The target is tubulin-specific chaperone A from Mesangiospermae.

Target sequence: MATIRNLKIKSGTCKRIIKELHSYEKEVEREAAKTADMKEKGADPYDLKQQENVLAESRMMIPDCRKRLEASLADLKGTLELHERFTDLPSHVKKA

Starting antibody Fv, with heavy (HC) and light (LC) chains each numbered sequentially: VH: EVQLVESGGGLVQPGGSLRLSCAASGFTVNDYQMNWVRQAPGKGLEWVSWIQRGTKKTYYADSVKGRFTISRDNAKNSLSLQMNSLRDEDTAVYYCARLWDDDPPDEIDVWGQGTTVTVSS VL: DIQMTQSPSSVSASVGDRVTITCRASQGDDDWLAWYQQKPGKAPKFLIYAASLLASGVPSRFSGSGSGTDFTLTISSLQPEDFATYYCLQDDVKVLTFGGGTKVEIK

All structures and binding effects described here are computed predictions, not measurements.

What happens to binding of the target when the binder carries LC D30->E + LC K94->V?

Result: Binding is predicted to deteriorate. Originally, LC D30 forms a salt bridge with target K19, while LC K94 pairs with target E27, hydrogen-bonds to target S23 and rests against target Y24. Valine cannot make those polar contacts, but the mutant cannot be placed reliably, and neither mutation can be blamed alone. The starting design remains the parent sequence.

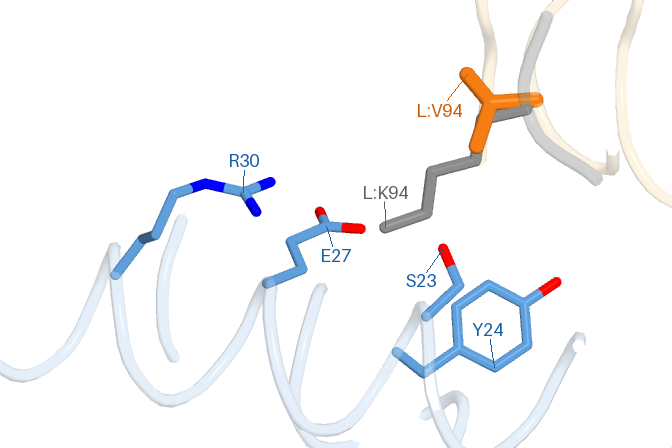
LC K94->V near target S23, Y24, E27 and R30, with the old side chain gray, the new one orange and target residues blue. These views use one predicted model apiece and draw its polar contacts as dashes; the text goes by what most predictions agree on, which may be fewer bonds.

Would the LC L54->E mutant outcompete the parent sequence for the target?

Result: Plausibly not; they are predicted to be evenly matched. The leucine, in CDR-L2, has no lasting target contact, whereas glutamate gains a salt bridge and a backbone hydrogen bond with target R5. These may only repay the cost of stripping water from the charges. The mutation is not kept.

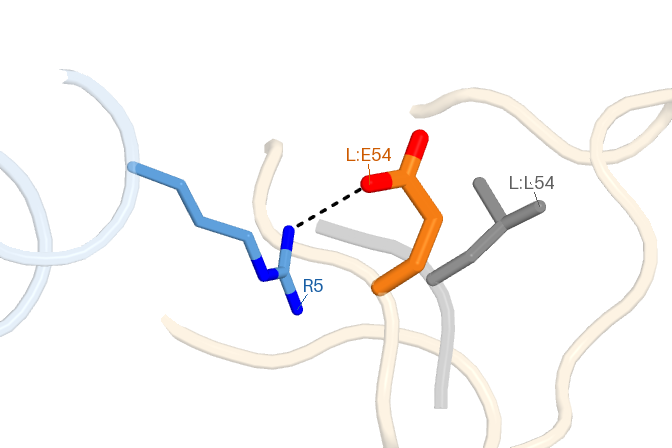
LC L54->E beside target R5.

Evaluate the effect of HC K57->R on the affinity of the binder for the target.

Result: No discernible effect on affinity is predicted. Both side chains reach from CDR-H2 to form a salt bridge with target E27. Arginine exchanges lysine's contacts with target E57 and S58 for packing against target M61, apparently an even trade. Lysine stays.

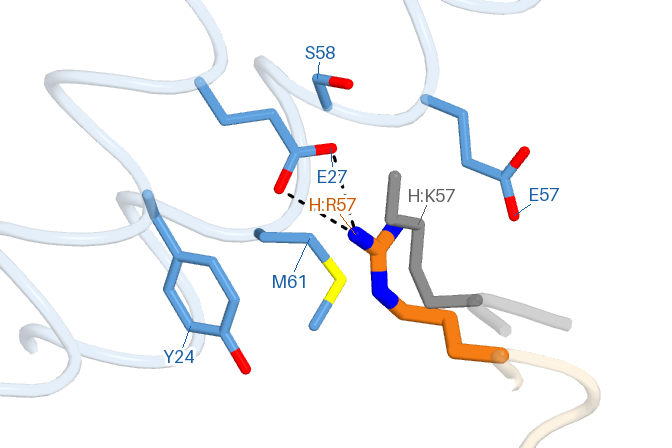
HC K57->R among target Y24, E27, E57, S58 and M61.

Identify the impact of LC S52->W on the binding strength of this binder.

Result: Predicted binding strength increases. The CDR-L2 serine hydrogen-bonds to target K8, while tryptophan lies against both target R5 and K8. The long side chains of arginine and lysine offer a broad surface for an aromatic ring, which probably outweighs the lost bond. The mutation joins the parent sequence.

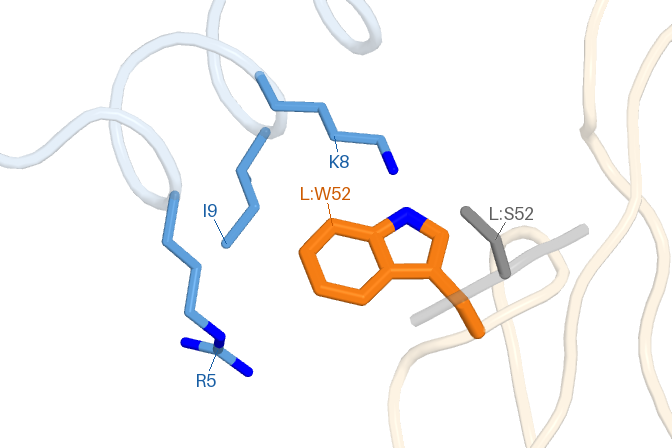
LC S52->W with target R5, K8 and I9.

Claim: the LC D92->Y mutant is a better binder than the parent sequence. Agree or disagree?

Result: Disagree; it is predicted to bind worse. The CDR-L3 aspartate forms a salt bridge with target K19, which tyrosine only grazes. Aromatic bulk seems a poor substitute for negative charge here, so aspartate is retained.

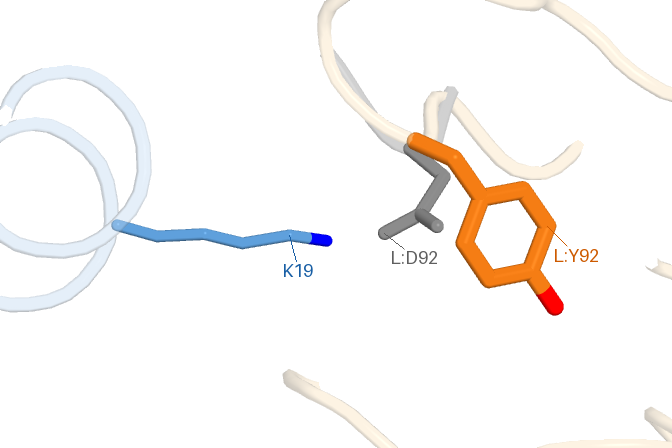
LC D92->Y beside target K19.

Is LC D30->Q expected to be affinity-enhancing or affinity-reducing?

Result: It is expected to be reducing. In the current parent sequence, this CDR-L1 aspartate forms salt bridges with target R16 and K19. Neutral glutamine makes only slight contact with either, suggesting that polarity without charge is not enough for this basic patch. The mutation is dropped.

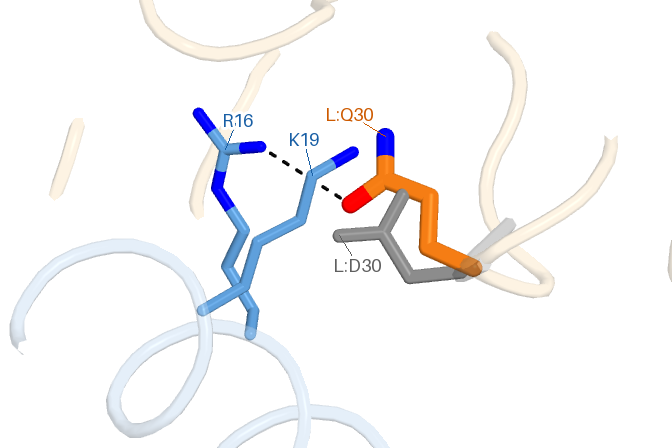
LC D30->Q near target R16 and K19.

What happens to binding of the target when the binder carries LC W32->D?

Result: Binding is predicted to deteriorate sharply. The CDR-L1 tryptophan packs against target R16. An aspartate could in principle pair with that arginine, but no dependable bound arrangement emerges for the mutant. Loss of the ring's packing surface is a likely cause, and tryptophan stays.

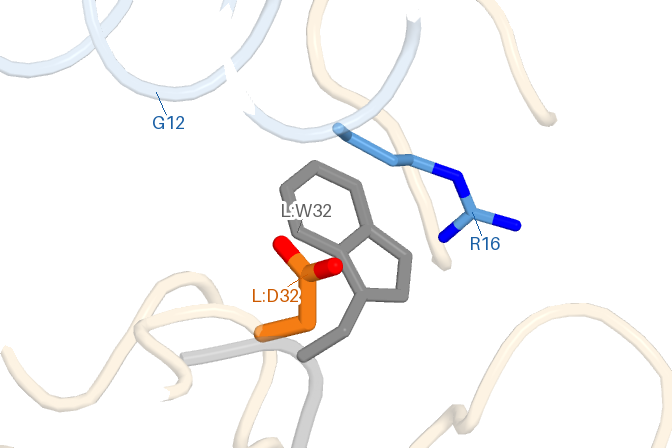
LC W32->D with target G12 and R16.

Would the LC W32->E mutant outcompete the parent sequence for the target?

Result: No, it is predicted to lose by a wide margin. Glutamate reaches farther than aspartate, yet the binder's position on the target is again uncertain. Together, the two mutants suggest that negative charge cannot replace the ring lying against target R16. The parent sequence is unchanged.

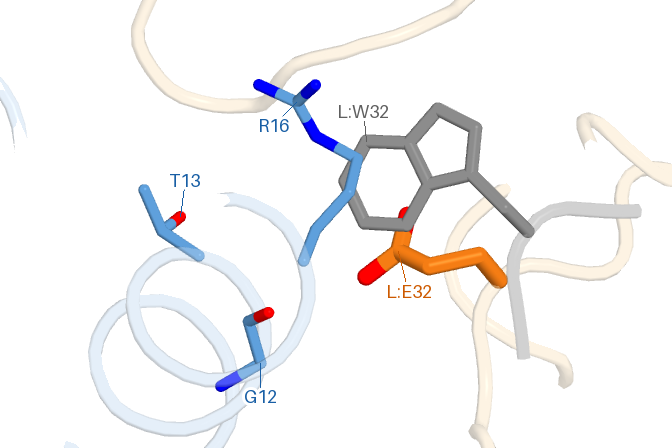
LC W32->E with target G12, T13 and R16.

Evaluate the effect of HC D103->S on affinity for the target.

Result: Computed affinity increases. Neither residue at this CDR-H3 position contacts the target consistently, so local contacts do not explain the gain. Elsewhere, HC W50 and HC K57 settle against target M61 and HC R53 gains a salt bridge with target D64, while HC Q52 loses its hydrogen bond to target Y24. The benefit may therefore be indirect. The mutation is carried forward.

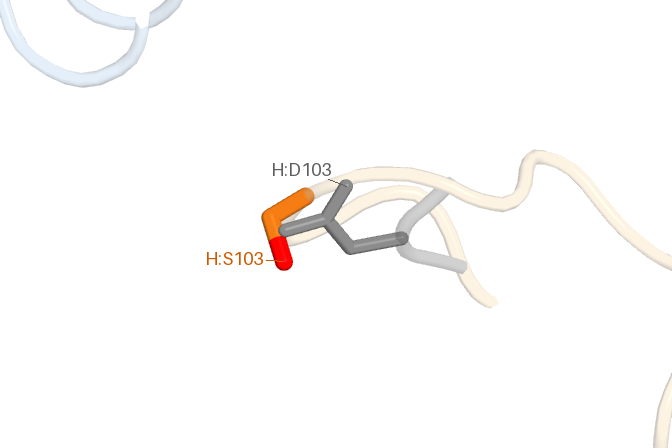
HC D103->S, with no target residue near enough to be drawn.

Identify the impact of LC V93->N on binding strength.

Result: Predicted binding strength decreases greatly. The CDR-L3 valine nestles against target K19, E20 and Y24, whereas asparagine merely brushes target S23. New polar contacts appear elsewhere, but HC W50 and HC Q52 leave target M61, and HC R53 loses target D64. The compact nonpolar valine may help seat the whole binder, and it is retained.

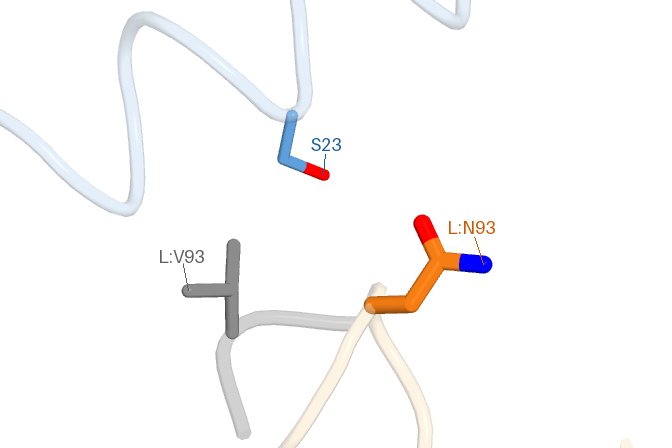
LC V93->N near target S23, with the old binder superimposed on the new pose.

Claim: the HC T55->L mutant is a better binder than the parent sequence. Agree or disagree?

Result: Agree, it is predicted to bind better. Threonine in CDR-H2 touches target M60, while leucine spans both target M60 and M61. A larger hydrophobic side chain plausibly covers these neighboring methionines more fully. This mutant becomes the parent sequence.

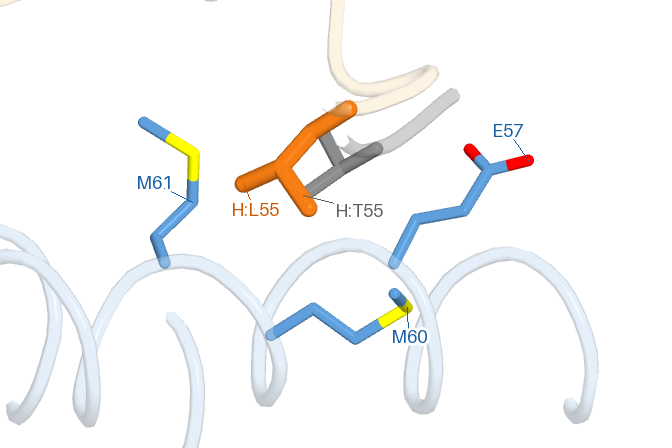
HC T55->L with target E57, M60 and M61.

Is LC W32->E + LC W52->D expected to be affinity-enhancing or affinity-reducing?

Result: It is expected to be strongly reducing. LC W32 packs against target G12 and R16, but glutamate keeps only a glancing contact with the glycine. LC W52 covers target R5, K8 and I9, whereas aspartate offers just a salt bridge to the lysine. Lost aromatic packing probably explains the decline, although LC W32->E is already very unfavorable alone, so the other mutation's share is unknown. Both tryptophans stay.

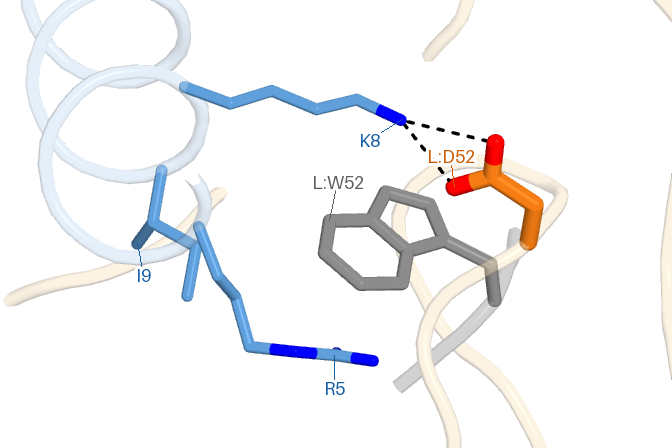
LC W52->D with target R5, K8 and I9.

What happens to binding of the target when the binder carries HC D106->N?

Result: Binding is predicted to stay level. The CDR-H3 aspartate forms a salt bridge with target R68 but also sits near the negative charge of target E20. Asparagine hardly engages either, so losing an attraction and a repulsion together may cancel out. The mutation is not adopted.

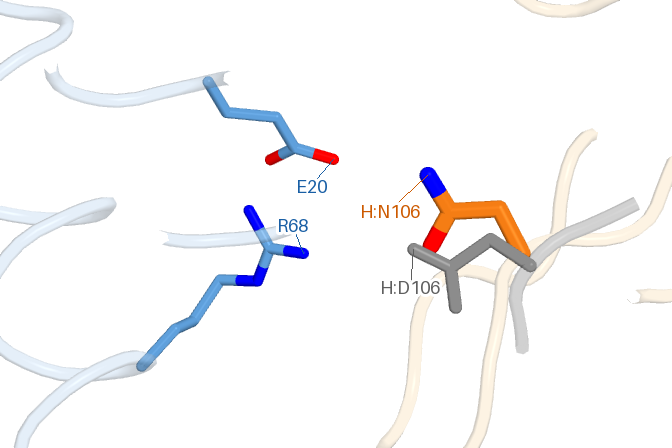
HC D106->N near target E20 and R68.

Would the HC Q33->R + HC D102->G mutant outcompete the parent sequence for the target?

Result: Yes, it is predicted to do so. Neither original residue holds a steady target contact. The arginine in CDR-H1 hydrogen-bonds to target Y24, and the glycine in CDR-H3 just skims target R68. HC Q52 also gains a hydrogen bond to target D64, though some packing against target G12 and T13 is lost. Arginine's reach or glycine's flexibility could help, but their effects are not separated. Both mutations enter the parent sequence.

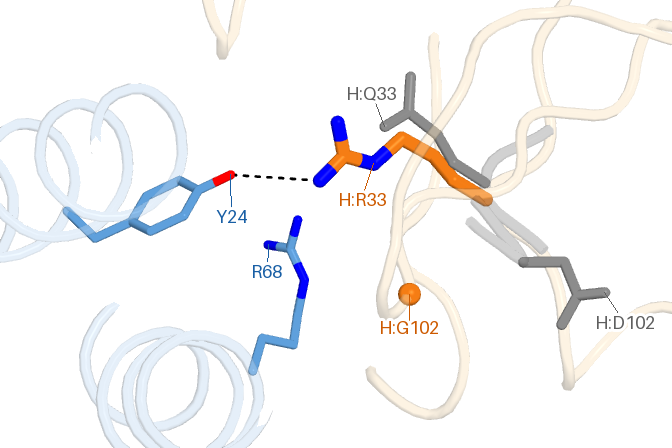
HC Q33->R + HC D102->G with target Y24 and R68.

Evaluate the effect of LC V93->Q on affinity for the target.

Result: Modelled affinity decreases. Glutamine preserves packing against target K19 and E20, but a backbone hydrogen bond replaces valine's packing against target Y24. Among other shifts, HC Y59 loses contact with that tyrosine and LC D30 loses its salt bridge to target R16. As with asparagine, a polar amide seems to fit less well than valine, which stays.

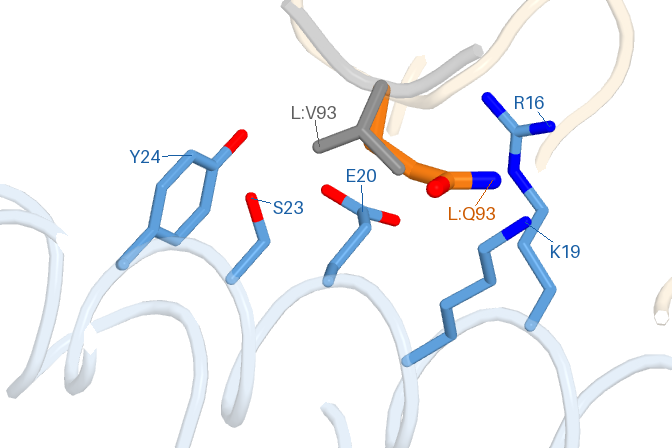
LC V93->Q among target R16, K19, E20, S23 and Y24.

Identify the impact of HC K56->N + HC K57->R on binding strength.

Result: Predicted binding strength decreases. At HC position 56, packing against target E57 gives way to a backbone hydrogen bond. The arginine keeps the salt bridge to target E27 and reaches target E31 and V54, but gives up lysine's contacts with target S58 and M61. HC W50 also leaves that methionine. Since HC K57->R alone is about neutral in an earlier background, the cost may come from HC K56->N or from the combination. Neither is kept.

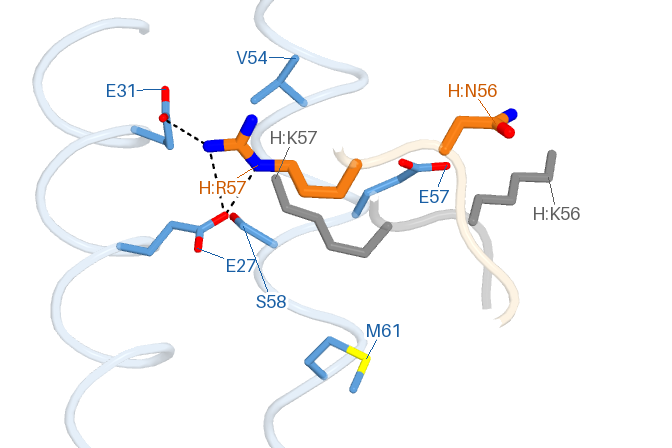
HC K56->N + HC K57->R with target E27, E31, V54, E57, S58 and M61.

The best design in the series carries HC Q33->R + HC T55->L + HC D102->G + HC D103->S + LC S52->W. It is predicted to bind far better than the starting design, and its interface is modelled with confidence.

Final sequence: VH: EVQLVESGGGLVQPGGSLRLSCAASGFTVNDYRMNWVRQAPGKGLEWVSWIQRGLKKTYYADSVKGRFTISRDNAKNSLSLQMNSLRDEDTAVYYCARLWDGSPPDEIDVWGQGTTVTVSS VL: DIQMTQSPSSVSASVGDRVTITCRASQGDDDWLAWYQQKPGKAPKFLIYAAWLLASGVPSRFSGSGSGTDFTLTISSLQPEDFATYYCLQDDVKVLTFGGGTKVEIK

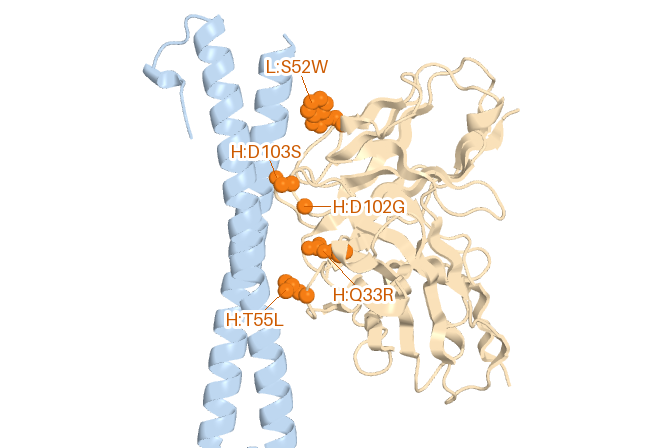
The whole final complex, with the target pale blue, the binder pale orange and side chains that differ from the start as orange spheres.

Against the target's basic helical face, the predictions favor aromatic and acidic side chains, each in its own place. Tryptophan suits LC 32, against target R16, and LC 52, against target R5, K8 and I9. Aspartate is preferred at LC 30 and LC 92, which join LC D29 and LC D91 in a salt-bridge network around target R16 and K19. LC 93 favors compact, nonpolar valine, while neighboring LC K94 engages target S23 and E27.

On the heavy chain, the predictions favor covering target M60 and M61 with leucine at HC 55, supported by HC W50, HC Q52 and HC K57 on the latter methionine. They also favor keeping the lysine pair at HC 56 and HC 57, serine over aspartate at HC 103, and arginine at HC 33 together with glycine at HC 102.

The changes to avoid are an acid at LC 32, loss of negative charge at LC 30 or LC 92, and a polar amide at LC 93. A new salt bridge does not by itself ensure better predicted binding, particularly when existing packing is lost along the way.